The surface that the binder covers is formed by two helical stretches of the target and the loop that links them, with charged side chains lying among methionine, proline and leucine. The target is a SelB translation elongation factor winged helix type 3 domain-containing protein from Acidobacteriota, possibly represented here by a single domain, and the binder is a helical minibinder of 90 residues. Every structure and outcome described here comes from a model that predicts structures, and no binding has been measured.

Target sequence: MVHFLLRMRVTDPPSFKVIRSSLRCQMELEALVRRVRGEFLEMPGLSLTFAQATRLWGLERELCERVVDALVGAAFLRRTSSGAITRADA

Starting binder sequence: PNKSEDKELIKEIIEVLEKYAEEEVYTEEIIQELLADLRNIYSKMRANKADPKLVKLTRELIKELVISENKDVRKVLKKFIKKFKKLLKQ

Co-folded model of the target and the binder:
């Protein structure tokens, strides 16, 4: 008896799966951005390399970049000439 | 400023630091778990408006762990255990 173990994938339609995943990711990103903003407010003078930021927040590189980009885009954080991340008003 | 709640928070920090001081190897994952535990306690301190000395010492611990090389983490833990034990006795 020959059994092909290649099971047919039961997938949601691409548009529903993409939409559902995108909404969840956006909600998680907004929560992380609020958390990180609060931490910079509560730790005056905080200046982090990107590696230090991933350590402090326990985030994967890509998600950490999105959080930092959001806060730089909102003019709350800035990147220094050495590449560190600090409050824009520092 | 010398509330019973503050003494309980100091004991909670010491307990966390002594637990992690027993680690043989400090991987990035272990340091991230340690920092998550400390950030939770720090958040409680802020919410309870803990003594400024306690808040400052906890902030210093977190900042130092963020910038330390993994091999130096135990030294940082032992240093701050002493500082928090002194604060507990005041």
């Amino acid at each position: 008896m020959v059994h092909f173990l290649l099971r047919m994938r039961v997938t949601d339609p691409p548009s529903f799966k993409v939409i559902r995943s995108s909404l969840r990711c956006q909600m998680e990103l907004e929560a992380l951005v609020r958390r990180v903003r609060g931490e910079f407010l509560e730790m005056p003078g905080l200046s982090l390399t990107f590696a230090q930021a991933t350590r402090l927040w326990g985030l994967e590189r890509e998600l950490c970049e999105r959080v930092v980009d959001a806060l730089v885009g909102a003019a709350f954080l800035r990147r220094t000439s050495s590449g560190a991340i600090t409050r824009a008003d520092a | 400023p010398n509330k019973s709640e503050d003494k309980e928070l100091i004991k909670e920090i010491i307990e966390v630091l002594e637990k992690y001081a027993e680690e043989e190897v400090y991987t990035e994952e272990i340091i991230q778990e340690l920092l998550a535990d400390l950030r939770n306690i720090y958040s409680k301190m802020r919410a309870n408006k803990a003594d400024p000395k306690l808040v400052k010492l906890t902030r210093e611990l977190i900042k130092e762990l963020v910038i330390s090389e993994n091999k130096d983490v135990r030294k940082v833990l032992k240093k701050f255990i002493k500082k928090f034990k002194k604060l507990l006795k005041q």

In the starting model, the binder's second and third helices supply most of the interface. Binder residues E28, I31, Q32, L35, L65, V66, S68 and N70 gather around target R55. Binder R39 reaches target E39 and L56, while binder Y42, R46, R59, I62 and K63 cover the stretch from target E42 to L46. Each candidate changes the binder and is compared with the baseline, the best design up to that point.

The first candidate, R39Y in the second helix, is strongly disfavored by the calculation. Although close to the positive charge of target R35, the arginine forms a salt bridge with target E39, rests against target L56 and hydrogen-bonds to its backbone. Tyrosine merely leans on target E39, and binder Y42 and K63 lose their hydrogen bonds to the target backbone as well. A rigid, neutral ring appears to be a poor substitute for a long, charged chain.

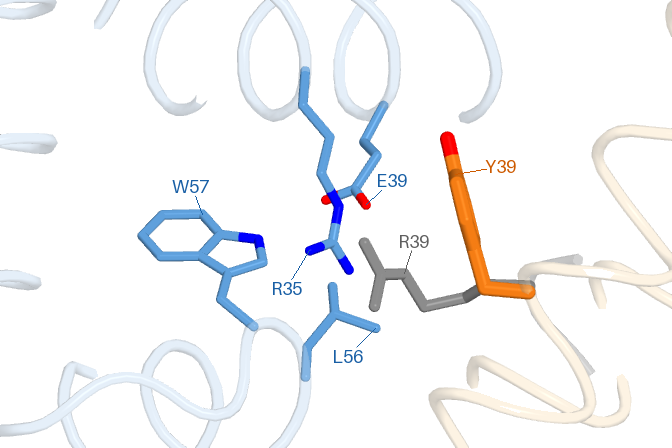
R39Y beside target R35, E39, L56 and W57, with the old side chain in gray, the new one in orange and target residues in blue. Throughout, dashed lines are the polar contacts of just the one model drawn; only those that persist from model to model count as bonds in the text.

Q32Y and R46V, made together in the second helix, are heavily disfavored. Glutamine 32 hydrogen-bonds to the backbone of target T54 and lies against target R55 and G58, whereas tyrosine keeps only G58. The short valine gives up the arginine's contact with target E42, and binder K63 leaves target L46. Either change could be responsible.

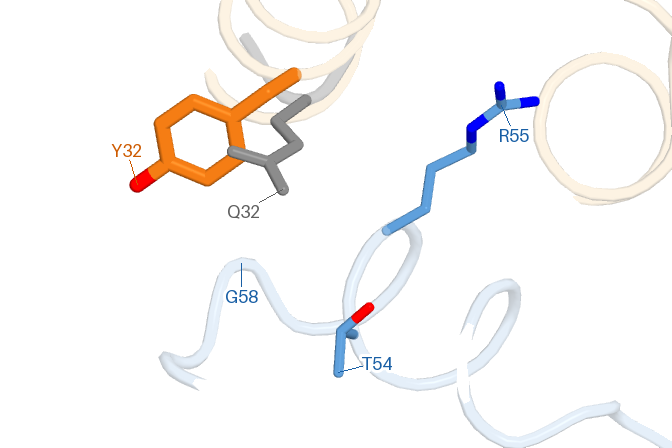
Q32Y with target T54, R55 and G58.

The calculation also disfavors I31T with Y42F, in the same helix, by a wide margin. The smaller, polar threonine only grazes target R55, which isoleucine covers. Phenylalanine lacks the hydroxyl that bonds to the backbone of target E42, and it also loses target M43. The interface rearranges, with binder R59 gaining a salt bridge to target E42 and binder Q32 leaving target T54 and G58, but the new contacts evidently do not compensate.

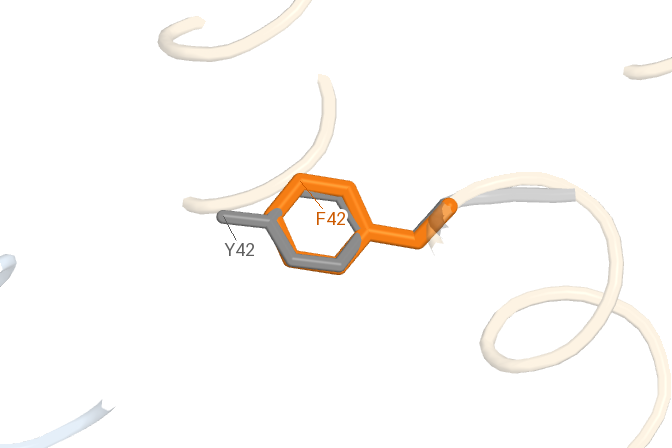
Y42F, with the old binder laid onto the new pose and no target residue near enough to be drawn.

R39Q is strongly disfavored. The model cannot place this binder with confidence, so its contacts cannot be interpreted. Glutamine can donate hydrogen bonds but is shorter than arginine and uncharged, and, like tyrosine, it cannot form the salt bridge to target E39. That shared deficit is a plausible cause.

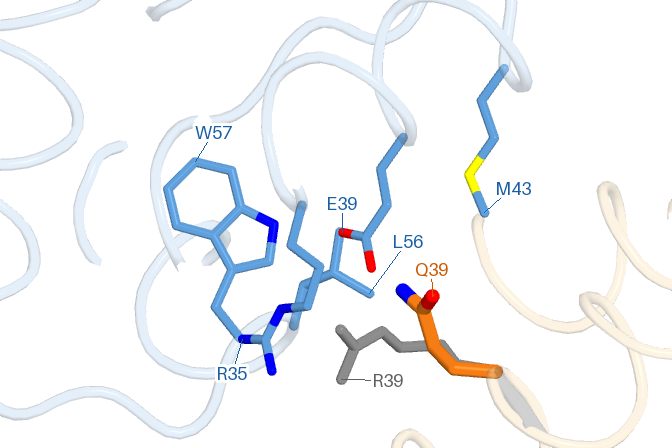
R39Q laid onto the earlier design's pose, with target R35, E39, M43, L56 and W57.

D6N in the first helix, combined with N70Y in the fourth, is favored by the calculation. Position 6 has no consistent contact with the target before or after. At position 70, a hydrogen bond to target R55 gives way to a glancing contact, while binder R39 gains a contact with target W57. These shifts do not clearly explain the gain or assign it to either change. Both are carried into the new baseline.

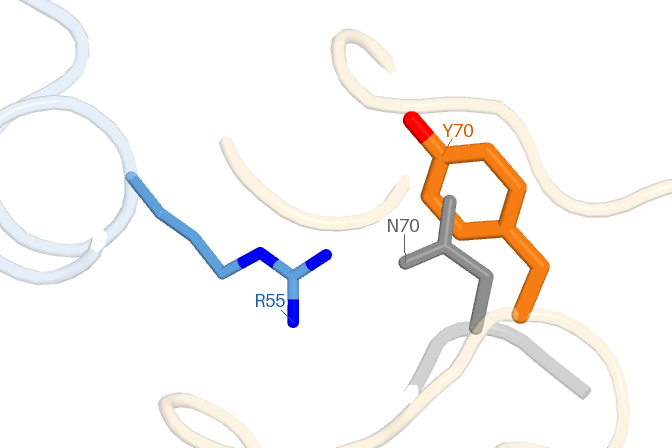
N70Y next to target R55.

With E28Q, in the second helix, the candidate is sharply disfavored. Glutamate lies along target R55 and forms a salt bridge with it, while the variant has no reliably predicted placement. Because glutamine has nearly the same size and shape, the negative charge is probably what matters.

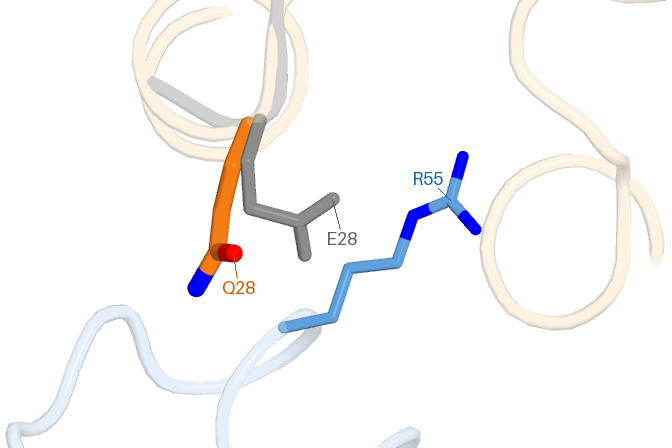
E28Q next to target R55.

K63A, in the third helix, is strongly disfavored. Lysine hydrogen-bonds to the backbone of target P44 and rests against target L46, and alanine is too short to reach either. Binder L35 and R39 also lose side-chain contact with target L56, and binder Y42 loses its bond to target E42. The cost may reflect this wider loosening as much as the local loss.

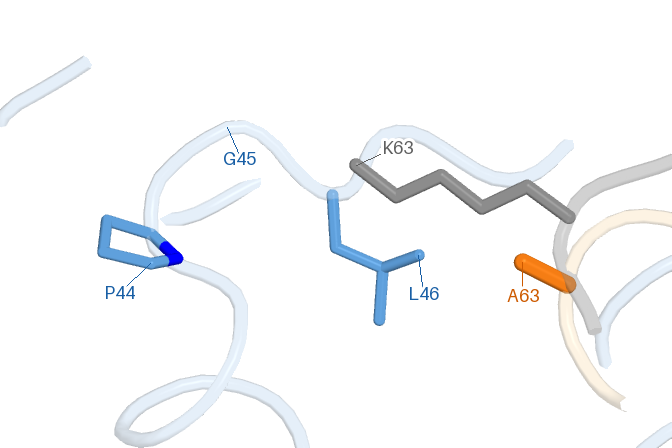
K63A with target P44, G45 and L46.

The charge reversal E28R is likewise heavily disfavored. The salt bridge to target R55 disappears, and the new arginine only brushes target T54. Binder Y70 settles against target R55, but binder Q32 and Y42 lose their hydrogen bonds to the target backbone. Like E28Q, this suggests that the target's arginine needs an acidic partner.

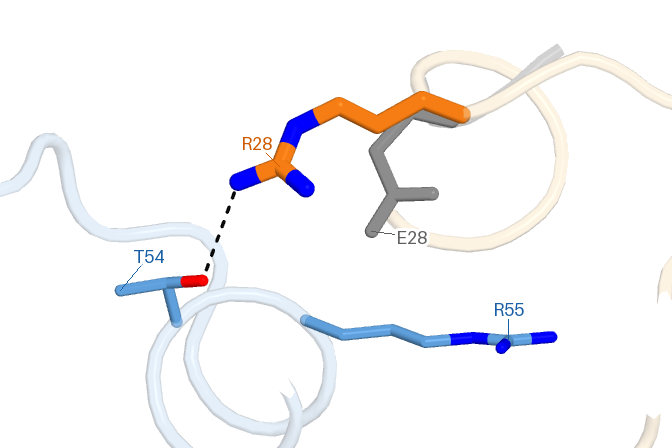
E28R with target T54 and R55.

Y42F paired with the third-helix change R59W is disfavored, though not severely. This time phenylalanine stays against target E42 and M43, losing only the hydrogen bond. Tryptophan retains the arginine's contact with target M43 but not with P44. Binder I62 also leaves target M43, and binder K63 loses its bond to target P44. The missing hydroxyl, the bulky indole or both could account for the result.

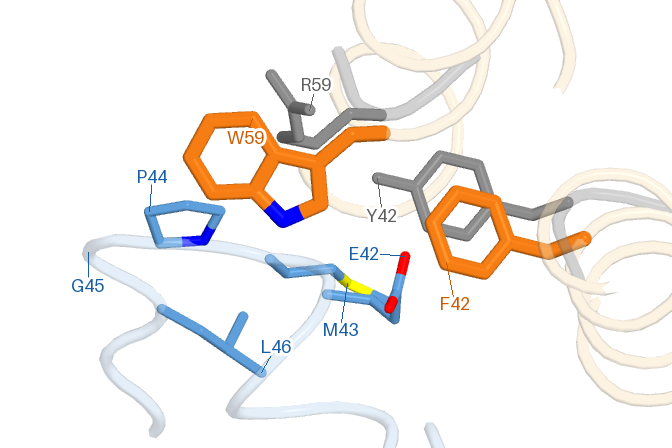
R59W and Y42F with target E42, M43, P44, G45 and L46.

Q32Y on its own is strongly disfavored by the calculation. The glutamine's contacts with target T54, R55 and G58 shrink to a faint touch on R55. Binder E28 lies less closely against target R55, binder L35 leaves target L56, and binder Y42 loses its hydrogen bond. The ring may be too large for this site, and it could have been enough to cause the earlier result with R46V.

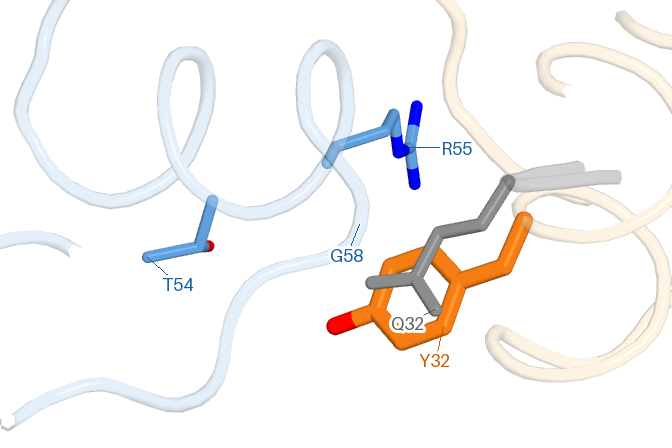
Q32Y, as a single change, with target T54, R55 and G58.

The combination of I31Y in the second helix and L65A in the third is disfavored by a large margin. Tyrosine still lies against target R55, but the hydrogen bond from the backbone of position 65 to that residue is lost. Binder E28 fits less closely against target R55, and binder Q32 leaves target T54 and G58. Since alanine has the same backbone groups as leucine, a shift in position seems likely, though either change could cause it.

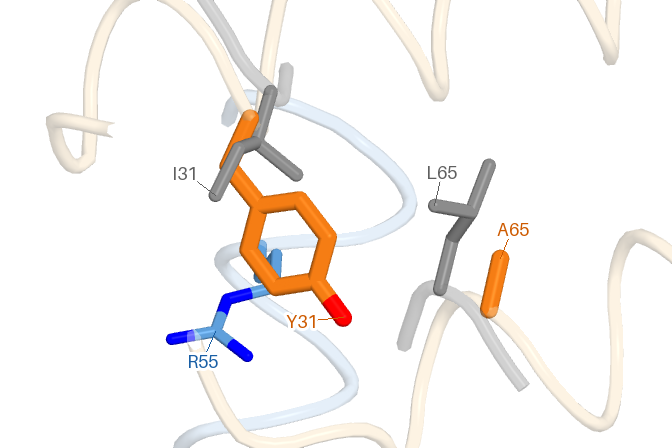
I31Y and L65A around target R55.

The calculation favors Q32V. Valine cannot form the hydrogen bond to the backbone of target T54, yet it keeps the contacts with target R55 and G58. That bond is therefore dispensable in the model. Taken with the tyrosine results, this suggests that a compact side chain fitting against target R55 and G58 matters more than polarity. V32 joins the baseline.

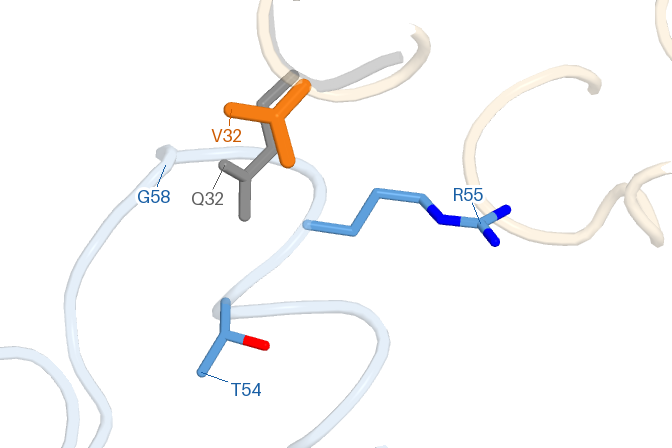
Q32V with target T54, R55 and G58.

S68A, in the loop after the third helix, is neither favored nor disfavored. This position hydrogen-bonds to target R55 through its own backbone, which alanine does equally well, so the serine hydroxyl seems to add little. The baseline keeps serine.

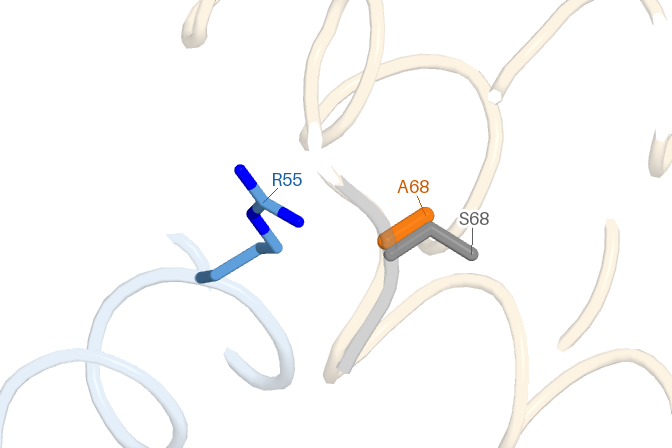
S68A next to target R55.

E28V together with R39K is strongly disfavored. Lysine preserves much of the arginine's role, including the salt bridge to target E39 and the bond to the backbone of target L56, though it loses target W57. Valine loses the salt bridge and all regular contact with target R55. Elsewhere, binder I67 and Y70 gain contacts with target Q52 and R55, respectively, and binder I62 leaves target M43. The earlier results at position 28 make E28V the likelier cause, but R39K is not tested alone.

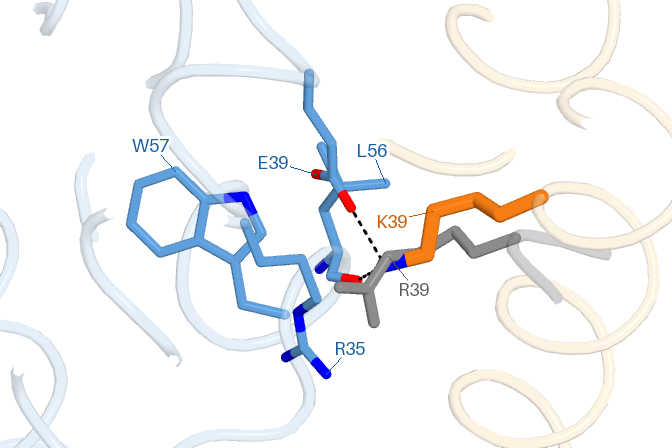
R39K with target R35, E39, L56 and W57.

The calculation is indifferent to R46Q. Glutamine lies against target E42 much as arginine does, which suggests that this contact does not depend on a positive charge. The baseline is unchanged.

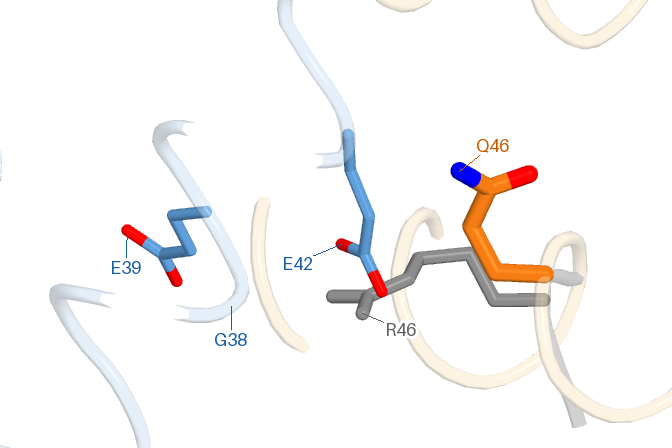
R46Q with target G38, E39 and E42.

R46F, accompanied by I67K in the third helix, is favored. Phenylalanine maintains the contact with target E42, perhaps by laying its ring along the glutamate's carbon chain. Lysine, like the isoleucine it replaces, only skims target Q52 and R55. With the contacts essentially unchanged, the source of the gain is unclear, and both changes enter the baseline.

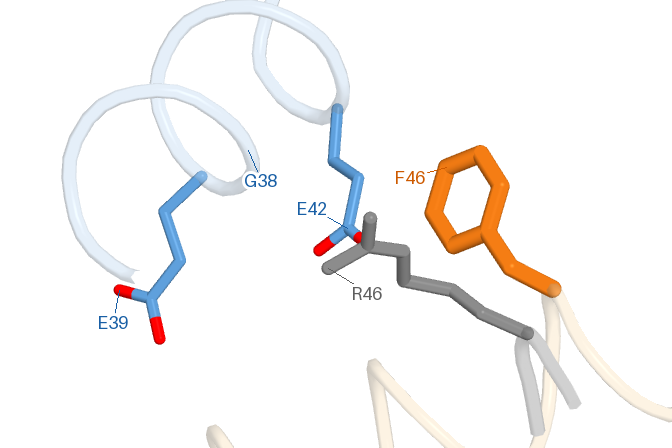
R46F with target G38, E39 and E42.

E28I and S43E, both in the second helix, are heavily disfavored as a pair, and the model finds no dependable arrangement for the complex. Isoleucine cannot replace the salt bridge to target R55, whereas the original serine makes no lasting contact with the target. Removal of the acid is again the likely cause, although the new glutamate may contribute.

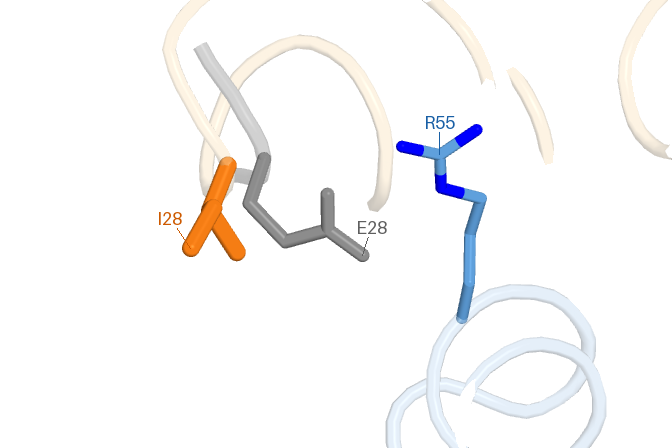
E28I laid onto the earlier design's pose, next to target R55.

R59F comes out about level with the baseline. Phenylalanine keeps the arginine's contacts with target M43 and P44 and extends to target L46, a nonpolar patch suited to a ring. Meanwhile, binder I62 leaves target M43, and binder K63 loses both its bond to target P44 and its contact with target L46. The gains and losses may cancel, and the baseline retains arginine.

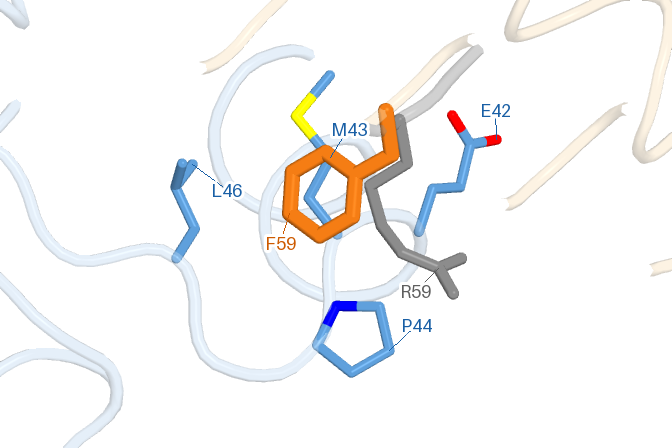
R59F with target E42, M43, P44 and L46.

The best design overall carries D6N, Q32V, R46F, I67K and N70Y. The calculation strongly favors it over the starting binder and predicts its interface with confidence.

Final binder sequence: PNKSENKELIKEIIEVLEKYAEEEVYTEEIIVELLADLRNIYSKMFANKADPKLVKLTRELIKELVKSEYKDVRKVLKKFIKKFKKLLKQ

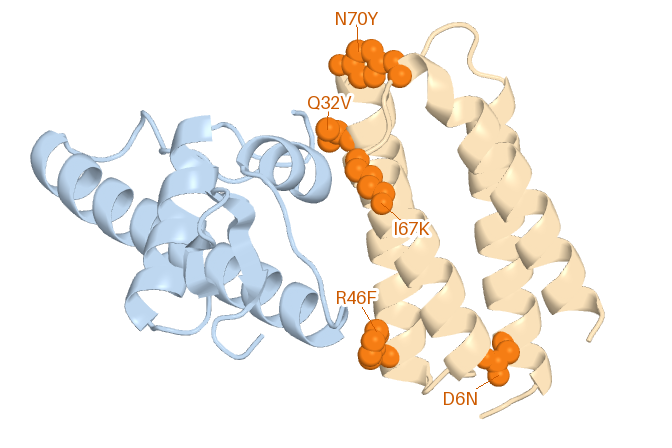
The whole final complex, with the target in pale blue, the binder in pale orange and the side chains that differ from the start as orange spheres.

The predictions favor, above all, a binder that surrounds target R55. This calls for glutamate at binder position 28, nonpolar side chains such as I31, V32 and L35 alongside, and backbone hydrogen bonds from positions 65, 66 and 68, the last of which accepts serine or alanine. They also favor a long, positive side chain at binder position 39, where arginine pairs with target E39 and lies against target L56 and W57.

Along target E42 to L46, the predictions support keeping binder Y42, I62 and K63. The case for the tyrosine rests on paired changes, and the lysine's contacts appear dispensable when phenylalanine at position 59 reaches target L46. Binder position 59 accepts arginine or phenylalanine, and position 46 accepts arginine, glutamine or, with I67K, phenylalanine.

The changes to avoid, as modelled, are removing or reversing the charge at binder position 28, placing tyrosine or glutamine at 39, placing tyrosine at 32, and shortening K63 to alanine. Changes at binder positions 31 and 65 also warrant caution, although they are disfavored only in combinations that leave their separate effects unknown.